Designing a minibinder against a serine/threonine protein kinase

A proline in a loop of the target, a non-specific serine/threonine protein kinase, lay against the first helix of a 91-residue minibinder. Nearby, a kinase strand paired with the binder's second strand. All structures described here were modelled, and all binding outcomes were predicted from those models rather than measured.

Target sequence: MEEHGNYLIKPLQVIGCGAFGRVEQIELYNTNGHKCGIYARKVLSVREELVGPIFDYDDWRRRFEREVKYQAACSHFNVVPIYIHHLNSGVPWFVMDLAITDLKKEIRSGVLSNVEKIKIVEMILSGVEFIHQKGFFHRDLKPENILRFADGMYKVSDFGLVKNKSKEAESEVLTKIAVKMGTDGYRAPEASDGIYNEKTDIYALGAIINEIKLDNLPGLSDLINKSTSYVPAGRYNSVSEMRANFNHIIKGAGL

Starting binder sequence: SKRKRLLGELIIEILESQKELTRQIMYMLRDFVKEQDRKGINTAIDVYFEPLPGGRQKIKMKFFATDTSEAVKQMIRDLMRRIQELVREWQ

Predicted starting complex, target first:
């Protein structure tokens, strides 16, 4: 068991891996050995084969520390909270609730009702609206990063690709080679130029809503098309505007 | 325009355990970008890793440049060919 402050941590299994981190299922105990519960822990884990050509490990350590800072600043029902973190020595990590599943798995399984899909979209929009109100842009919104929890809440996760260029001057090559996990269908066209703002997240939100495949609702395809406009100026000006339009569509359908 | 344009896309599937192959590919991408920078040609590469069942992974590489000339397109096609040859050699 690993000791940290007033806790003992027992890693059980790895439940997710990315280019920049892994997620472990853990058991948490108090110092008397009594079980507090089962949680998830994200650990900085840079794929060894990417260190050298692409990454400076210390730069990614600093990015991980920033991820914790930004996510911890976003206290909202639809953003995954951070409970415990270890940033000051060794391999950095943080602890969060263990998710039941993610939205990508639920979309693939086809188990979601139309009512559930509407609620999910509202929760995602609410969470991202809050992130933007705090002055952050997520930059990696996709179904894999929308987690479902035992209380039925959906929450935005994975703040690891917050808008930053490479911090090292000698890492100019790294700013020109971007490494990402998952598919590229959620990435706004302007992101290839390093342009990230609220409208890049709006593009990703539109792509997510399209993939959820809500039943044909009058105005929904127009909302999706506007959100995913090629030119950012053609998109909604804010997630608040997008959310208001979605609520109008739902109300118009009597839902 | 100032915006980089997508000029090429390459998808390969290899084992996650083939770490040295992945490393060699990443060096090829780095060396390409450095060479274009020396020439004053503004390029970028997006690399997507998608895990697949059985310990496999999909690696998608998207190649961008502001210079859309046939010469730059050909350099990108040549790079993609060399990567594919490397992957075949490791099979």
């Amino acid at each position: 068991m690993e000791e940290h402050g007033n806790y003992l941590i027992k890693p059980l299994q790895v439940i997710g891996c990315g280019a920049f981190g892994r997620v472990e299922q853990i058991e948490l105990y108090n110092t008397n050995g009594h079980k507090c519960g089962i949680y998830a822990r994200k650990v900085l884990s840079v794929r060894e084969e990417l260190v050298g050509p692409i990454f400076d490990y210390d730069d990614w350590r600093r990015r991980f520390e920033r991820e914790v800072k930004y996510q911890a600043a976003c206290s909202h029902f639809n953003v995954v909270p951070i409970y415990i973190h270890h940033l000051n020595s060794g391999v950095p990590w943080f602890v969060m609730d263990l998710a039941i599943t993610d939205l990508k798995k639920e979309i693939r399984s086809g188990v979601l009702s139309n009512v559930e899909k509407i609620k999910i979209v509202e929760m995602i929009l609410s969470g991202v609206e809050f992130i933007h109100q705090k002055g952050f842009f997520h930059r990696d919104l996709k179904p894999e990063n929308i987690l479902r929890f035992a209380d039925g809440m959906y929450k935005v996760s994975d703040f690891g690709l917050v808008k930053n260029k490479s911090k090292e001057a000698e890492s100019e090559v790294l700013t020109k080679i971007a490494v990402k996990m998952g598919t590229d269908g959620y990435r706004a066209p302007e992101a290839s130029d390093g342009i990230y703002n609220e409208k890049t997240d709006i593009y990703a939100l539109g792509a997510i809503i399209n993939e959820i495949k809500l039943d044909n609702l009058p105005g929904l395809s127009d909302l999706i098309n506007k959100s995913t406009s090629y030119v950012p100026a053609g998109r909604y000006n804010s997630v608040s505007e997008m959310r208001a339009n979605f609520n109008h569509i739902i109300k118009g359908a009597g839902l | 325009s100032k915006r980089k344009r997508l000029l090429g896309e390459l998808i390969i599937e290899i084992l996650e355990s083939q770490k040295e192959l992945t490393r060699q590919i990443m060096y090829m991408l780095r060396d390409f970008v450095k060479e274009q920078d020396r020439k004053g040609i503004n390029t970028a590469i997006d690399v997507y890793f998608e895990p697949l069942p059985g310990g496999r992974q999909k690696i998608k590489m998207k190649f961008f440049a502001t210079d859309t000339s046939e010469a730059v397109k050909q350099m990108i096609r040549d790079l993609m060919r060399r990567i594919q040859e490397l992957v075949r050699e490791w099979q």

The proline was target Pro53, and the strand pairing ran from target Lys176 to Gly182. Each candidate was made from, and compared with, the best design so far, called the template.

The first candidate, F49M/E50D, was predicted to bind more tightly than the starting design. On the binder's second strand, Met49 kept the phenylalanine's backbone hydrogen bonds and its packing against target Leu50, Val179 and Met181, but no longer reached Arg47. Binder Asp50 settled against target Gly182, whereas the glutamate had only grazed Lys104 and Thr183. A flexible hydrophobe and a shorter acid may have fitted better. Both edits entered the template.

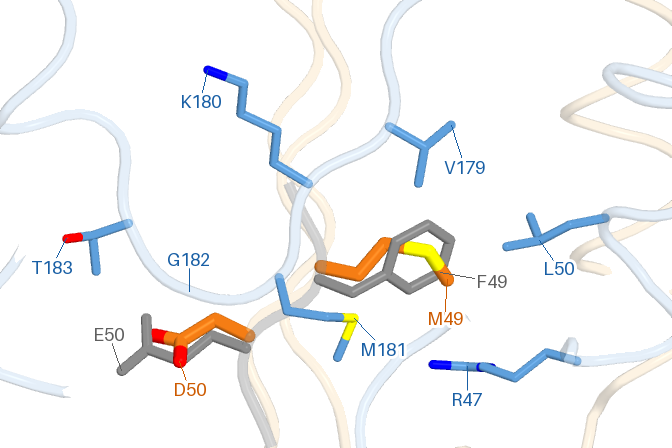
F49M/E50D beside target Leu50, Val179, Met181 and Gly182, with old side chains gray, new ones orange and target residues blue. Throughout, dashed lines are the polar contacts of just the one model drawn; the text goes by what most predictions agree on, which may be fewer bonds.

K4R/K19M/M26R gave a far weaker predicted binder, and the template stood. No reliable placement emerged, leaving only the old contacts to interpret. Binder Lys4 had bonded to target Asp193 through the backbone, Lys19 had paired with target Glu49, and Met26 had covered target Leu50, Pro53 and Ile54. Removing a salt bridge or forcing a charge onto that nonpolar patch could each have been costly.

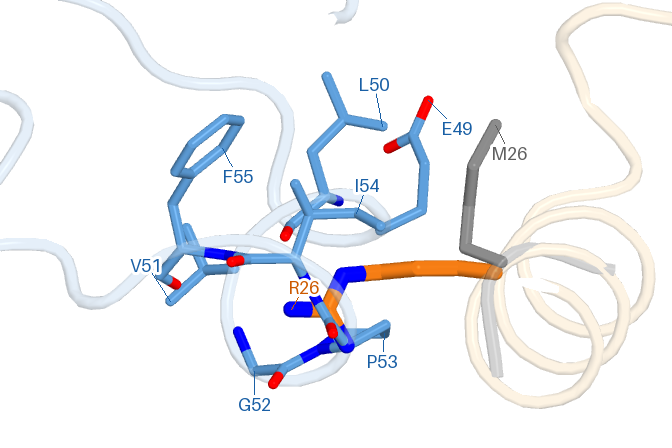
M26R, with the candidate laid onto the template's pose, near target Leu50, Pro53 and Ile54.

Carrying R3S/A44K/D46Y, the binder was about unchanged in computed binding, and the edits were not kept. Ser3 replaced a salt bridge to target Asp193 with a hydrogen bond, while Lys44 reached target Thr175 and Lys176. Tyr46 gave up the salt bridge to target Arg187 but spread over Ala178, Lys180, Arg187 and Ser192. The added contacts may have offset the lost charge pairs.

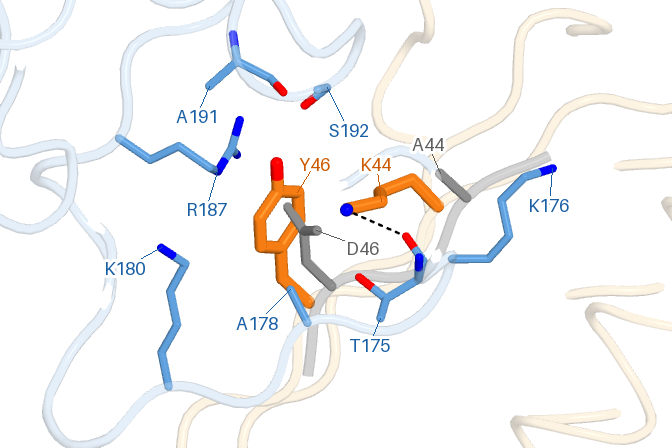
D46Y and A44K with target Thr175, Lys176, Arg187 and Ser192.

Calculations indicated that T22R strongly disfavored complex formation, and it was discarded. Thr22, on the binder's first helix, had rested against target Glu49. An arginine might seem a natural partner for that acid, yet the candidate could not be placed with confidence. The position probably lacked room for so long a side chain.

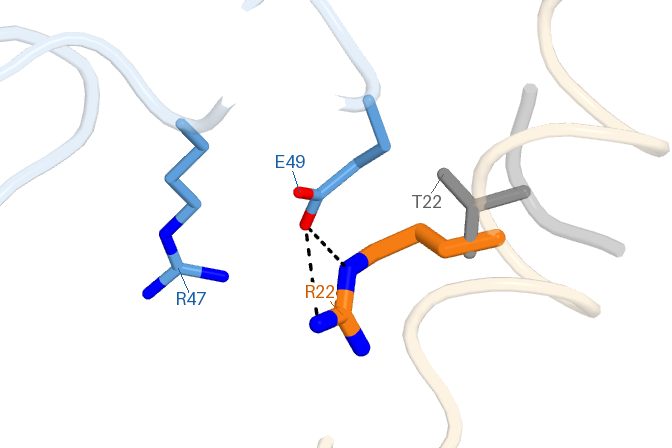
T22R near target Arg47 and Glu49.

Y48E was predicted to bind far more loosely than the template and was dropped. Binder Tyr48 had lain across target Lys180, Thr183 and Asp184 and hydrogen-bonded to Arg187, whereas glutamate scarcely reached the first three. The edit likely both removed a broad packing surface and brought a negative charge too near Asp184.

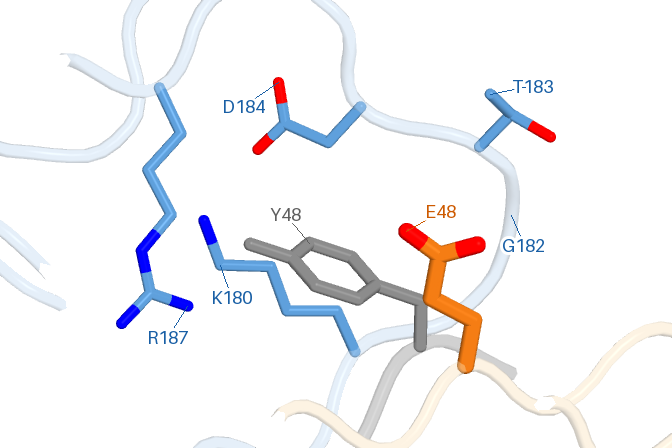
Y48E with target Lys180, Thr183, Asp184 and Arg187.

A44S gave a binder of comparable predicted strength, so the template remained. At the start of the second strand, serine made fuller contact with target Lys176 than alanine had, apparently too small a change to matter.

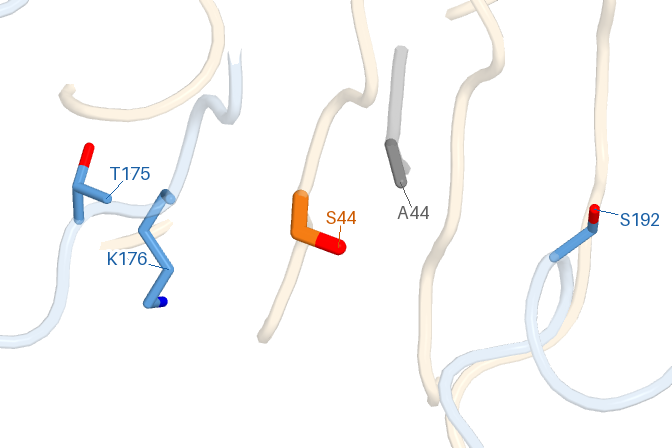
A44S near target Thr175, Lys176 and Ser192.

With K19R/R30I/D46H, the binder was impaired in modelled binding, and the edits were set aside. Arg19 still touched target Glu49 and His46 still touched target Arg187, but neither kept its predecessor's salt bridge. Ile30 retained contact with target Pro53 and added Ile177. The lost charge pairs may have outweighed the gains, although no edit was isolated.

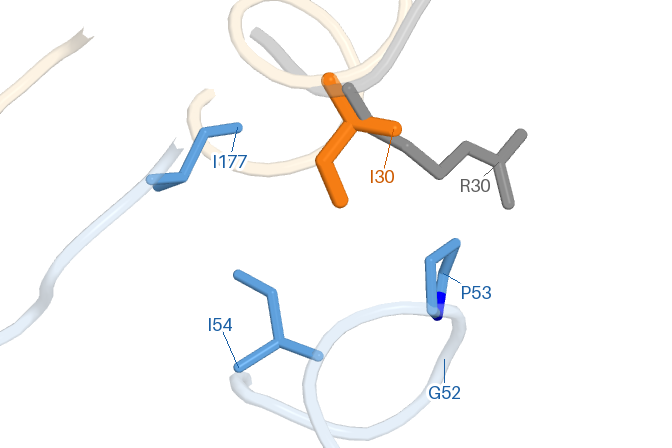
R30I beside target Pro53 and Ile177.

According to the calculations, N42Q/I45Q/D46N disfavored the complex, and it was not adopted. In a binder loop, Gln42 lost the hydrogen bond to target Lys176. Gln45 preserved the strand pairing but set a polar amide against target Ile177, and neutral Asn46 could not maintain the salt bridge to target Arg187. Any of these might have contributed.

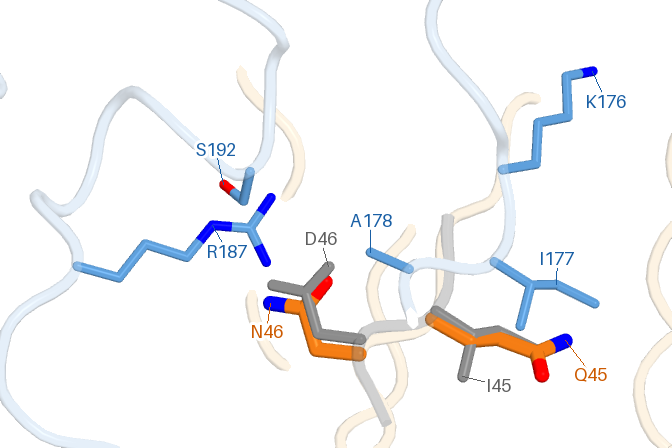
I45Q and D46N with target Lys176, Ile177, Ala178 and Arg187.

Y48F was expected to bind more tightly, and it became the template. Binder Phe48 kept the ring against target Lys180, Thr183 and Asp184, and packed against Arg187 in place of hydrogen-bonding to it. Together with the glutamate result, this suggested that the position's value lay in its aromatic ring and that the hydroxyl was dispensable.

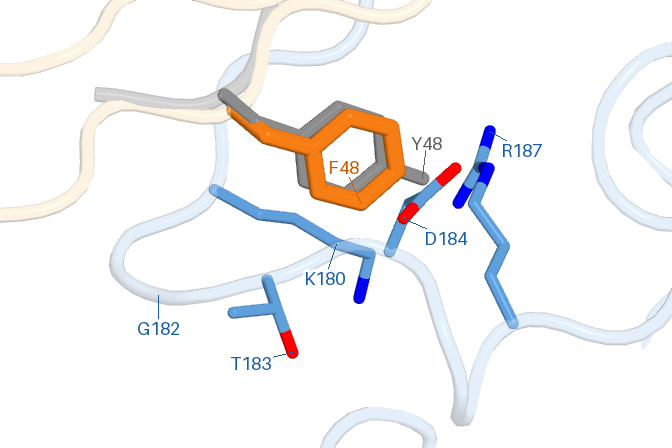
Y48F among target Lys180, Thr183, Asp184 and Arg187.

K4N/M26L/I45L produced a stronger predicted binder, and all three edits were carried forward. In the binder's opening loop, Asn4 traded a salt bridge with target Asp193 for hydrogen bonds to that residue and the Ser192 backbone. Leu26 stayed on target Leu50 and Pro53 but left Ile54, while Leu45 reproduced the isoleucine's strand pairing and contact with target Ile177. The new hydrogen bonds offered a plausible explanation, but the credit could not be divided.

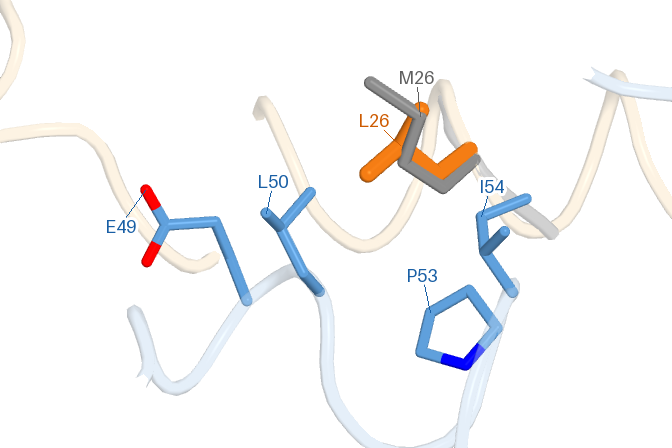
M26L beside target Leu50, Pro53 and Ile54.

Carrying R30K/L45F/F48P, the binder was severely impaired in predicted binding, and the template was retained. Lys30 still met target Pro53, and Phe45 still met target Ile177. Pro48, however, kept only target Asp184 of the ring's former partners. Proline also restricts the backbone and suits strands poorly, which made it the likeliest cause.

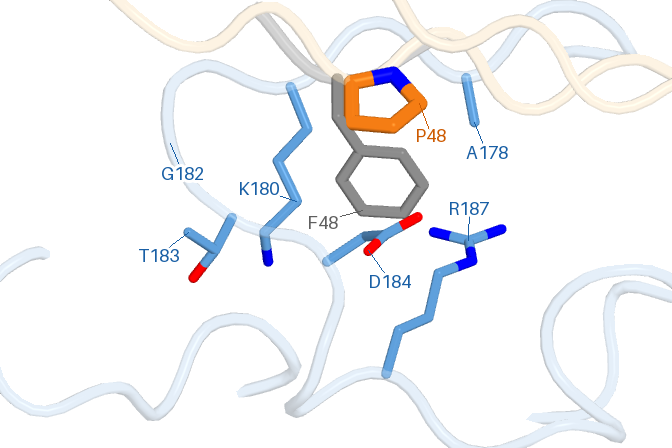
F48P with target Lys180, Thr183, Asp184 and Arg187.

Modelling indicated that R30L/D46K strongly disfavored association, and it went no further. No trustworthy bound arrangement was found. Binder Arg30 had leaned on target Pro53, and Asp46 had paired with target Arg187. Lysine would turn that attraction into repulsion, although the leucine might also have been harmful.

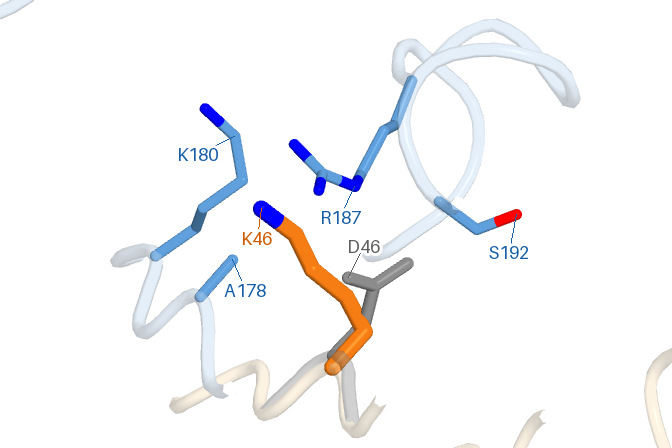
D46K, with the candidate laid onto the template's pose, near target Lys180, Arg187 and Ser192.

R30L/D50E was predicted to bind far more loosely and was rejected. Leu30 kept contact with target Pro53 and gained Ile177. Glu50 stayed against target Gly182 and Thr183 but lost the aspartate's salt bridge to Lys104. That loss may have mattered, but the contacts did not clearly explain so large a decline.

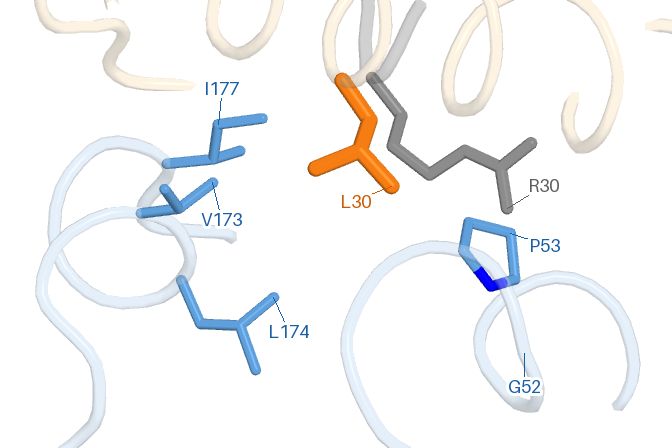
R30L near target Gly52, Pro53 and Ile177.

T22P/F48Y/D50N gave a much weaker binder in the predictions and was not retained. Pro22 still touched target Glu49 but probably strained the binder's helix. Tyr48 lost the packing against target Thr183 and Arg187, reversing an edit that had helped alone. Asn50 hydrogen-bonded to the backbone of target Gly182 but gave up the Lys104 salt bridge.

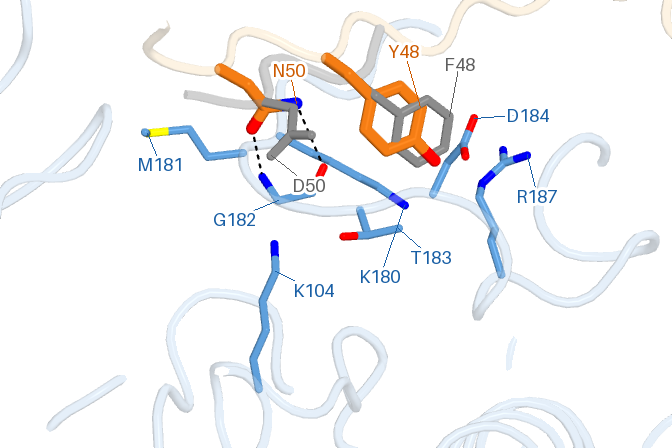
F48Y and D50N with target Lys104, Lys180, Gly182 and Asp184.

The best design overall therefore carried K4N/M26L/I45L/Y48F/F49M/E50D. It was predicted to bind far better than the starting design, and its interface was modelled with confidence.

Final binder sequence: SKRNRLLGELIIEILESQKELTRQILYMLRDFVKEQDRKGINTALDVFMDPLPGGRQKIKMKFFATDTSEAVKQMIRDLMRRIQELVREWQ

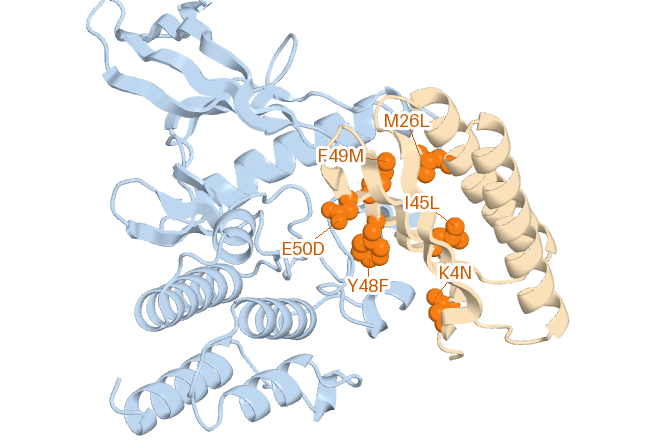
The final complex, with the target pale blue, the binder pale orange and side chains that differ from the start as orange spheres.

Taken together, the predictions favored a binder whose residues 45, 47 and 49 paired through the backbone with the kinase strand and laid nonpolar side chains on target Ile177, Val179 and Met181. They favored phenylalanine at binder position 48, the clearest preference isolated by single edits. Less certainly, since the evidence came from combined edits, they favored Asp46 facing target Arg187, Asp50 facing target Lys104, Leu26 on target Leu50 and Pro53, and Asn4 beside target Ser192 and Asp193. They argued against arginine at binder position 22 and glutamate at 48. Candidates with proline in the contacting helix or strand, a positive charge at 26 or 46, or a replacement for binder Lys19 or Arg30 also fared worse in the models, though always alongside other edits.